A minibinder against 2-succinyl-6-hydroxy-2,4-cyclohexadiene-1-carboxylate synthase

The starting design is a 91-residue minibinder that lays its strands against a patch of helices and strands on its target, bacterial 2-succinyl-6-hydroxy-2,4-cyclohexadiene-1-carboxylate synthase. All structures and binding effects here are predicted by computation, and none is measured in a laboratory.

Target sequence: MSQNRDGQPLIVYLPGIDGLGALANQFLSEAETRFSITQLHYPGHSRLTLEELADGCVSALPEKKQSGIIWLGDSFGAAIALSIARRHPQVTQGVILAGGFSKAPSPFKLLTTARLWDSCPGKWRKQVVRRSLNRLARKNPAKIQKNSIDEILSNGHLEEVPWRLRLLAAFDMRQEIQRIETPVLYLGGEEDGQVDTHEESRYFRENCPLCRTFLFPGCGHAVLLERPSECLEVIELFVPIAKRAAA

Starting design: MSKKLIVDKESLASIDDESSEEHRSDYDDESLEKILENSTFELPKPGAKSGKYVYYLDVEDKNGQTRFIKVSLKQALKVAKELGYEIEVVD

Here is the predicted structure of the unmutated complex.
């Protein structure tokens, strides 16, 4: 098959609220065979703002890799990807939003969930994590790998989750989206219970000048988990668009 | 130079089997026709997986807004004919 991975932009995966991307392991494994892709993690015990996270993600890359980047933001990571595209246009060649949004989908629910996380006894955290993941991937819960929960519990900075939920509750980039000049790919599930992906995909089409959108039928919020191969198919269509726009 | 739509031989032989991924689409034929009436569109080079191709349209509406639409092989062939693509059948 094709050996032409030279000259492809670097795709940088920005995880969801767990800070690890524990649900995206199959997607990332398949993506590594097709693309130059790397994964970032968010630090624990830091309470960084979205702006600080965005800046930190850029500086975490080796200096020679800080150009020609397509940011792949997964849910919470989509907010960071949009922030990076606005704050660091010079390194950004494109943005992919998986289960993304232009503003907080339900600020009150996010704040309430943050309070519930603050109150969760440690002995119940495994069940709370399991229920949360099942809700996010509710159309395809059987795709949640057994070790993903263990990875989140062991290596995820769960103490950051209520803070990150509060960051999301205040998130609103609708006044900034028109200033993103790189191509944007919106990937959403038609059955997403967290985000109105029909309205959000329309919003990005109407307000982002170089946007492509795709909504997956029968798919919930965790699109990279629920439709990993289809996400890769659409990303393959998008990469040449991002390359041509940079030229 | 003429554009080509690449089609694998097995998919073409099974074009009426709606259960296969290469025959799935986002819209039925009537809805797609309505969308395309008011749009410009092209067929990007398809991705291949395990010898099968999946097809998308890159569509721009009258307001300049763009999106990808997944189309069935039957729909892709119809669009290819309208756009003047040559059909290349591969094993």
């Amino acid at each position: 098959m094709s050996q032409n991975r030279d000259g492809q932009p670097l795709i940088v995966y920005l995880p969801g609220i767990d800070g690890l991307g524990a649900l995206a392991n199959q997607f990332l494994s398949e993506a590594e065979t097709r693309f130059s892709i790397t994964q970032l993690h968010y630090p624990g015990h830091s309470r960084l703002t979205l702006e600080e996270l965005a800046d930190g993600c850029v500086s975490a890359l080796p200096e020679k890799k800080q150009s020609g980047i397509i940011w792949l933001g997964d849910s919470f990571g989509a907010a960071i990807a949009l922030s990076i595209a606005r704050r660091h246009p010079q390194v950004t060649q494109g943005v992919i939003l998986a289960g993304g949004f232009s503003k907080a989908p339900s600020p009150f629910k996010l704040l309430t969930t943050a309070r519930l996380w603050d109150s969760c006894p440690g002995k119940w955290r495994k069940q709370v994590v399991r229920r949360s993941l099942n809700r996010l991937a509710r159309k395809n819960p059987a795709k949640i790998q057994k070790n993903s929960i263990d990875e989140i519990l062991s290596n995820g900075h769960l103490e950051e989750v209520p803070w990150r939920l509060r960051l999301l509750a205040a998130f609103d980039m609708r006044q900034e989206i028109q200033r993103i000049e790189t191509p944007v790919l919106y990937l959403g599930g038609e059955e997403d219970g967290q985000v109105d992906t029909h309205e959000e995909s329309r919003y990005f089409r109407e307000n982002c000048p170089l946007c492509r959108t795709f909504l997956f039928p029968g798919c919930g919020h965790a699109v990279l988990l629920e439709r990993p191969s289809e996400c890769l198919e659409v990303i393959e269509l998008f990469v040449p668009i991002a390359k041509r726009a940079a030229a | 130079m003429s554009k080509k739509l690449i089609v694998d031989k097995e998919s073409l032989a099974s074009i009426d089997d709606e259960s296969s991924e290469e025959h799935r689409s986002d819209y039925d034929d009537e809805s797609l026709e309505k969308i395309l009436e008011n749009s410009t569109f092209e067929l990007p080079k398809p991705g291949a997986k395990s010898g099968k191709y999946v097809y998308y349209l890159d569509v721009e509406d009258k307001n300049g807004q763009t999106r990808f639409i997944k189309v069935s092989l039957k729909q892709a062939l119809k669009v290819a004919k309208e756009l003047g693509y040559e059909i290349e059948v591969v094993d």

The binder's Phe68, on its fourth strand, pairs backbone to backbone with target Thr213 and rests among target Leu185, Arg212, Val234, Leu237, Phe238 and Ile241. On the third strand, binder Tyr56 lies against target Phe214, Val234 and Leu237 and hydrogen-bonds to Glu233, while binder Asp58 forms a salt bridge with target Arg212. Each variant edits the baseline, the best binder so far, and is compared with it.

Q: What does Asp26→Gln, in a binder loop, do?

A: It ranks far higher and becomes the baseline. Asp26 only grazes target Phe214, and Gln26 grazes both Phe214 and Leu215. Removing a charge beside nonpolar residues may help, but such light contacts do not explain so large a gain.

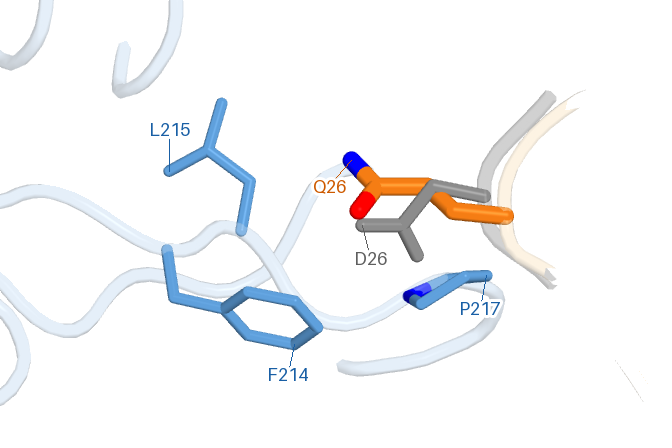
Asp26→Gln near target Phe214, Leu215 and Pro217, with the old side chain gray, the new one orange and target residues blue. These views use one predicted model apiece and draw its polar contacts as dashes; some don't hold up in repeat predictions, and the text doesn't count them.

Q: How do Pro46→Ala on the second strand and Thr66→Ser on the fourth fare together?

A: The pair is predicted to stabilize the complex, and both edits are kept. Ala46 brushes target Leu237, where proline has no lasting contact. Ser66 stays against target Arg212 but loses threonine's hydrogen bonds to it and to the Cys211 backbone. Binder Lys49 gains a salt bridge with target Glu30. The binder may settle differently, though neither edit can be credited alone.

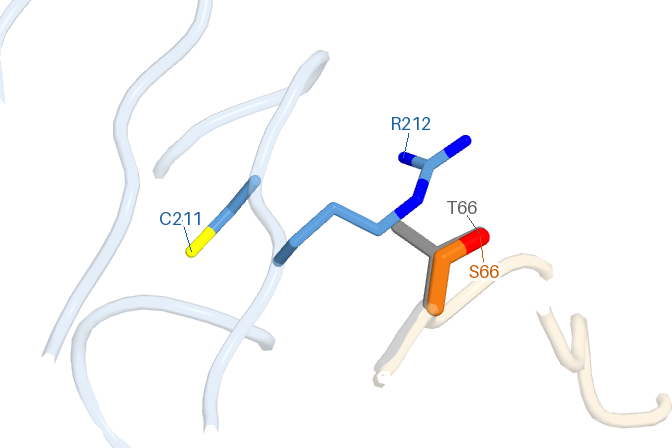
Thr66→Ser beside target Cys211 and Arg212.

Q: What follows from Lys70→Met on the fourth strand?

A: The variant is predicted to bind more weakly, so Lys70 stays. Both side chains lie against target Phe214, but uncharged methionine cannot keep lysine's salt bridge with target Glu233. The bridge from binder Lys49 to target Glu30 also disappears. Lost charge pairing is the likely cost.

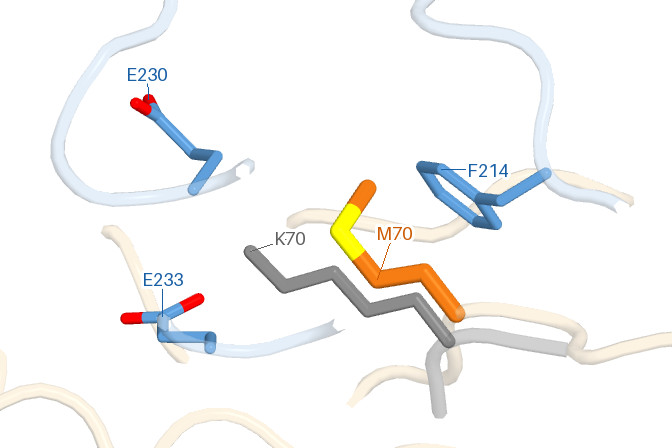
Lys70→Met with target Phe214, Glu230 and Glu233.

Q: What if Ala46→Leu is combined with Phe68→Arg?

A: This ranks far worse, and neither edit is kept. In the baseline, Ala46 skims target Leu237 and Phe68 occupies the largely nonpolar patch around target Leu185, Val234 and Leu237. The variant cannot be placed reliably on the target, so its contacts are unknown. A positive charge in that patch, next to target Arg212, is plausibly unfavorable, but leucine may share the blame.

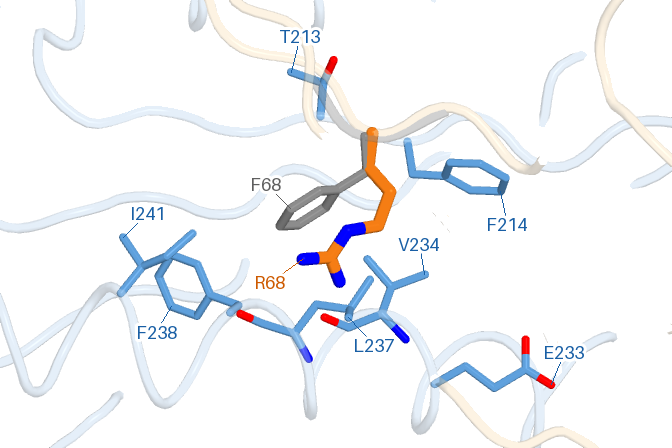
Phe68→Arg, laid onto the baseline's pose, with target Thr213, Phe214, Val234, Leu237, Phe238 and Ile241.

Q: How does Pro44→Leu, on the second strand, compare?

A: It is predicted to bind far more tightly, and Leu44 joins the baseline. Both residues sit against target Leu237, so their contacts alone do not explain the difference. Leucine may fit that nonpolar neighbor more closely, and it restores a backbone amide hydrogen and generally suits a strand better than proline.

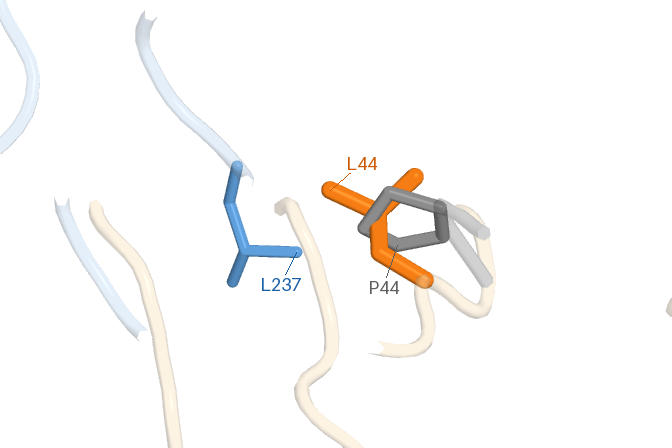
Pro44→Leu next to target Leu237.

Q: What is the effect of Phe68→Tyr?

A: The ranking is about the same, and Phe68 remains. Tyrosine keeps the backbone pairing with target Thr213 and the contacts with Leu185, Arg212, Val234 and Leu237. It adds a hydrogen bond to the target's Leu237 backbone but loses touch with Ile241, while binder Lys49 gains packing against target Glu30. These changes may roughly cancel.

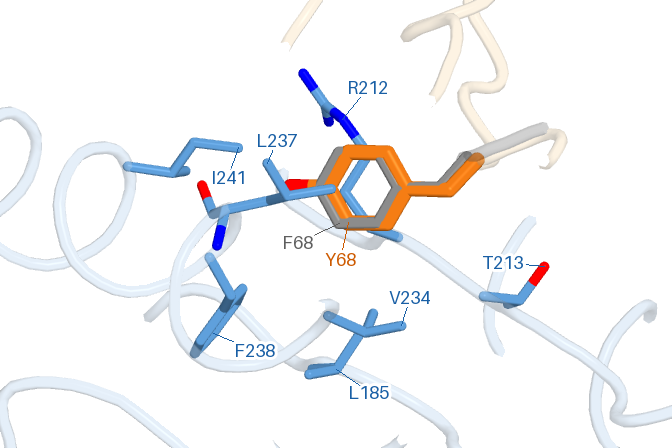
Phe68→Tyr among target Leu185, Arg212, Thr213, Val234, Leu237, Phe238 and Ile241.

Q: Where does Gly47→Asp, on the second strand, rank?

A: It comes out roughly level with the baseline, which keeps Gly47. The hydrogen bonds to target Arg34 and Glu236 come from this residue's backbone and survive the edit, which may explain the tolerance. Aspartate brings a like charge near target Glu236, with no evident net penalty.

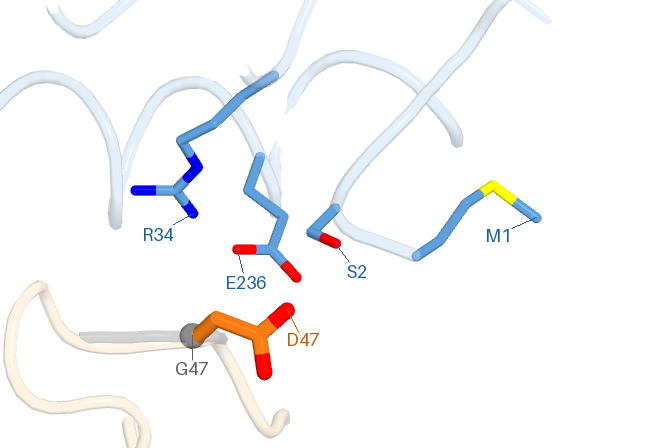
Gly47→Asp with target Met1, Ser2, Arg34 and Glu236.

Q: What happens with Ala46→Tyr?

A: The edit is predicted to destabilize the complex greatly and is dropped. In the current baseline, Ala46 nestles against target Glu233, Glu236 and Leu237. Tyrosine reaches target Arg34 and hydrogen-bonds to it, but leaves Leu237. Binder Gly47 loses its bond to target Glu236 and binder Lys49 its contact with target Ser229, although binder Phe68 picks up target Phe238. The bulky ring probably shifts the strand from its close seat on the helix.

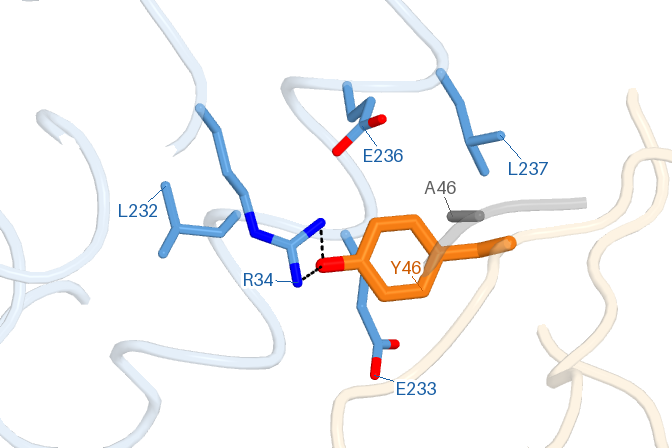
Ala46→Tyr beside target Arg34, Leu232, Glu233, Glu236 and Leu237.

Q: How does Gln65→His, on the fourth strand, fare?

A: Predicted binding is essentially unchanged, so Gln65 stays. Either polar side chain rests against target Arg205 and Glu206, suggesting that histidine can stand in for glutamine on this charged surface.

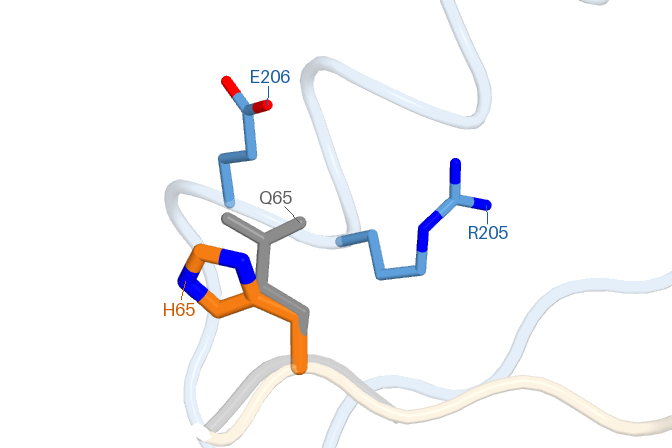
Gln65→His with target Arg205 and Glu206.

Q: What about Val54→Leu on the third strand, together with Gln65→Asn?

A: The variant is inferior by the score and is set aside. Residue 54 still meets target Glu233, and residue 65 still meets target Arg205 and Glu206, so the contacts leave the drop unexplained. Valine's branched shape may suit the strand better, or asparagine may be a little short; the effects are not separated.

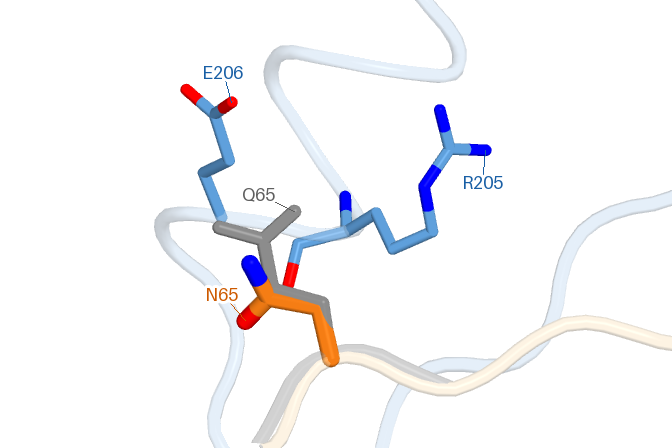
Gln65→Asn with target Arg205 and Glu206.

Q: What does Gln26→Asn do in the loop?

A: It ranks about equally, and Gln26 is retained. Both amides lie against target Phe214. Asparagine is close to aspartate in size, so the earlier gain at this position probably owes more to losing the charge than to lengthening the side chain.

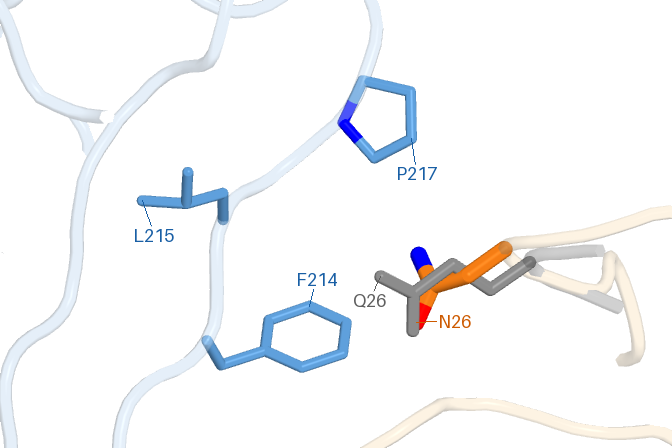
Gln26→Asn near target Phe214, Leu215 and Pro217.

Q: How does the design respond to Phe68→Ala?

A: Predicted binding is far weaker, and Phe68 stays. The backbone bond to target Thr213 persists, but the packing against Leu185, Arg212, Val234, Leu237 and Ile241 is gone. Elsewhere, binder Gln26 reaches target Pro217 and binder Lys49 leaves target Ser229. Since tyrosine is tolerated here, the patch appears to need a large ring to cover it.

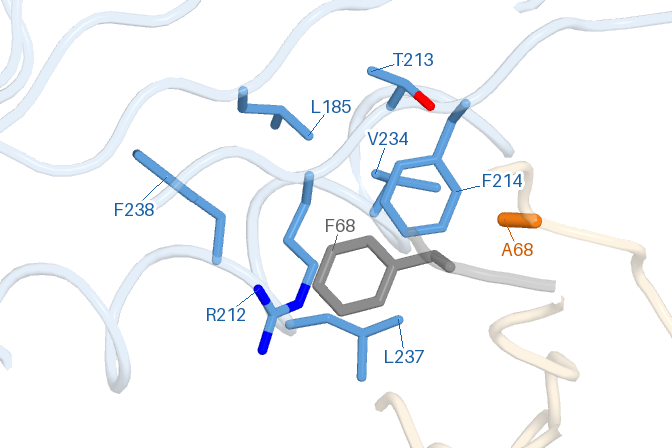
Phe68→Ala among target Leu185, Arg212, Thr213, Phe214, Val234, Leu237 and Phe238.

Q: What comes of Tyr56→Ile on the third strand?

A: It ranks far lower, leaving the baseline as it is. Tyrosine spans target Phe214, Glu233, Val234 and Leu237 and hydrogen-bonds to Glu233, whereas isoleucine reaches only Leu237. Being nonpolar is apparently not enough without tyrosine's reach or its hydroxyl.

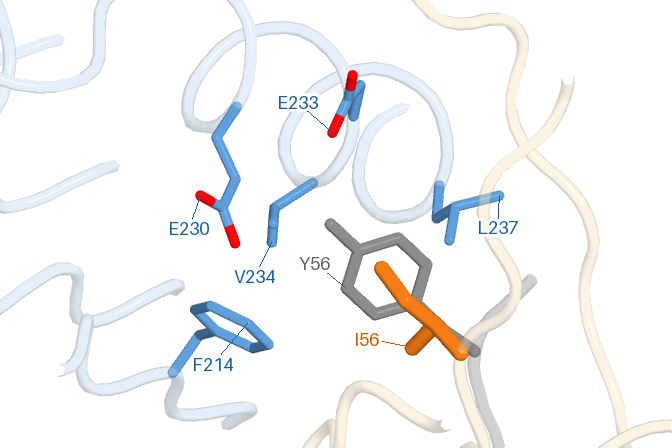
Tyr56→Ile with target Phe214, Glu230, Glu233, Val234 and Leu237.

Q: How does Val54→Leu do alongside Arg67→Gln, on the fourth strand?

A: The combination ranks worse and is not kept. Leu54 holds valine's contact with target Glu233, and residue 67 only skims target Arg205, Arg212 and Thr213 either way. However, binder Lys70 loses its salt bridge with target Glu233, and binder Lys49 its contact with target Ser229. Both variants carrying Leu54 fall behind, which casts suspicion on leucine without isolating it.

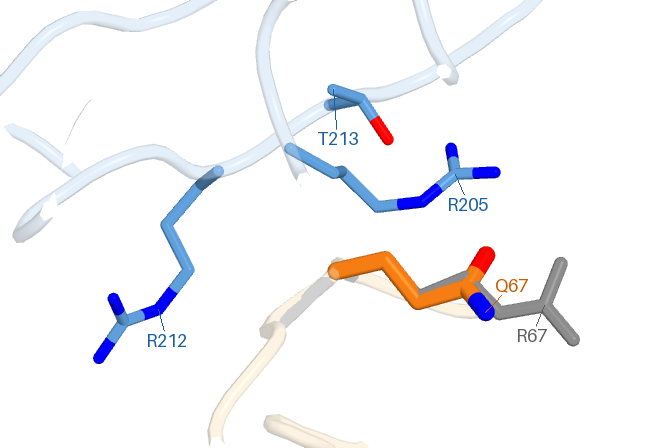
Arg67→Gln near target Arg205, Arg212 and Thr213.

Q: What results from pairing Ala46→Leu with Tyr56→Phe?

A: By the score this variant is far inferior, so neither edit is adopted. Both residues keep their target neighbors, but phenylalanine lacks the hydroxyl that bonds to target Glu233. Binder Gly47 also loses its backbone bonds to target Arg34 and Glu236, and binder Lys49 leaves target Ser229. The resemblance to Ala46→Tyr suggests crowding at position 46, although the missing hydroxyl may matter too.

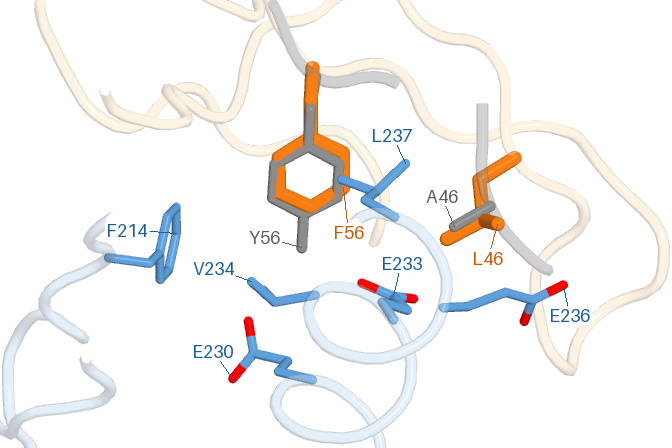
Tyr56→Phe and Ala46→Leu with target Phe214, Glu230, Glu233, Val234, Glu236 and Leu237.

The best design overall carries Asp26→Gln, Pro44→Leu, Pro46→Ala and Thr66→Ser. It ranks far higher than the start, and its interface is predicted with confidence.

Final design: MSKKLIVDKESLASIDDESSEEHRSQYDDESLEKILENSTFELLKAGAKSGKYVYYLDVEDKNGQSRFIKVSLKQALKVAKELGYEIEVVD

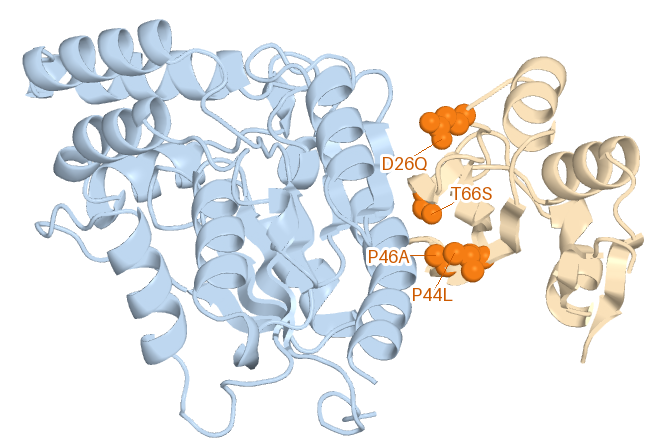
The whole final complex, with the target pale blue, the binder pale orange and side chains that differ from the start as orange spheres.

Against this target, the predictions favor a binder anchored by aromatic rings: phenylalanine or tyrosine at 68, over the target's nonpolar patch, and tyrosine at 56, reaching target Glu233. Around them they favor leucine at 44 against target Leu237, a neutral amide at 26 beside target Phe214, and lysine at 70 paired with target Glu233. Small alanine at 46 appears to let binder Gly47 keep its backbone bonds to the target. Histidine at 65 and aspartate at 47 are tolerated without gain. The predictions argue against bulk at 46, giving up the ring at 56 or 68, removing the charge at 70, aspartate at 26 and proline at 44, and, less certainly, leucine at 54.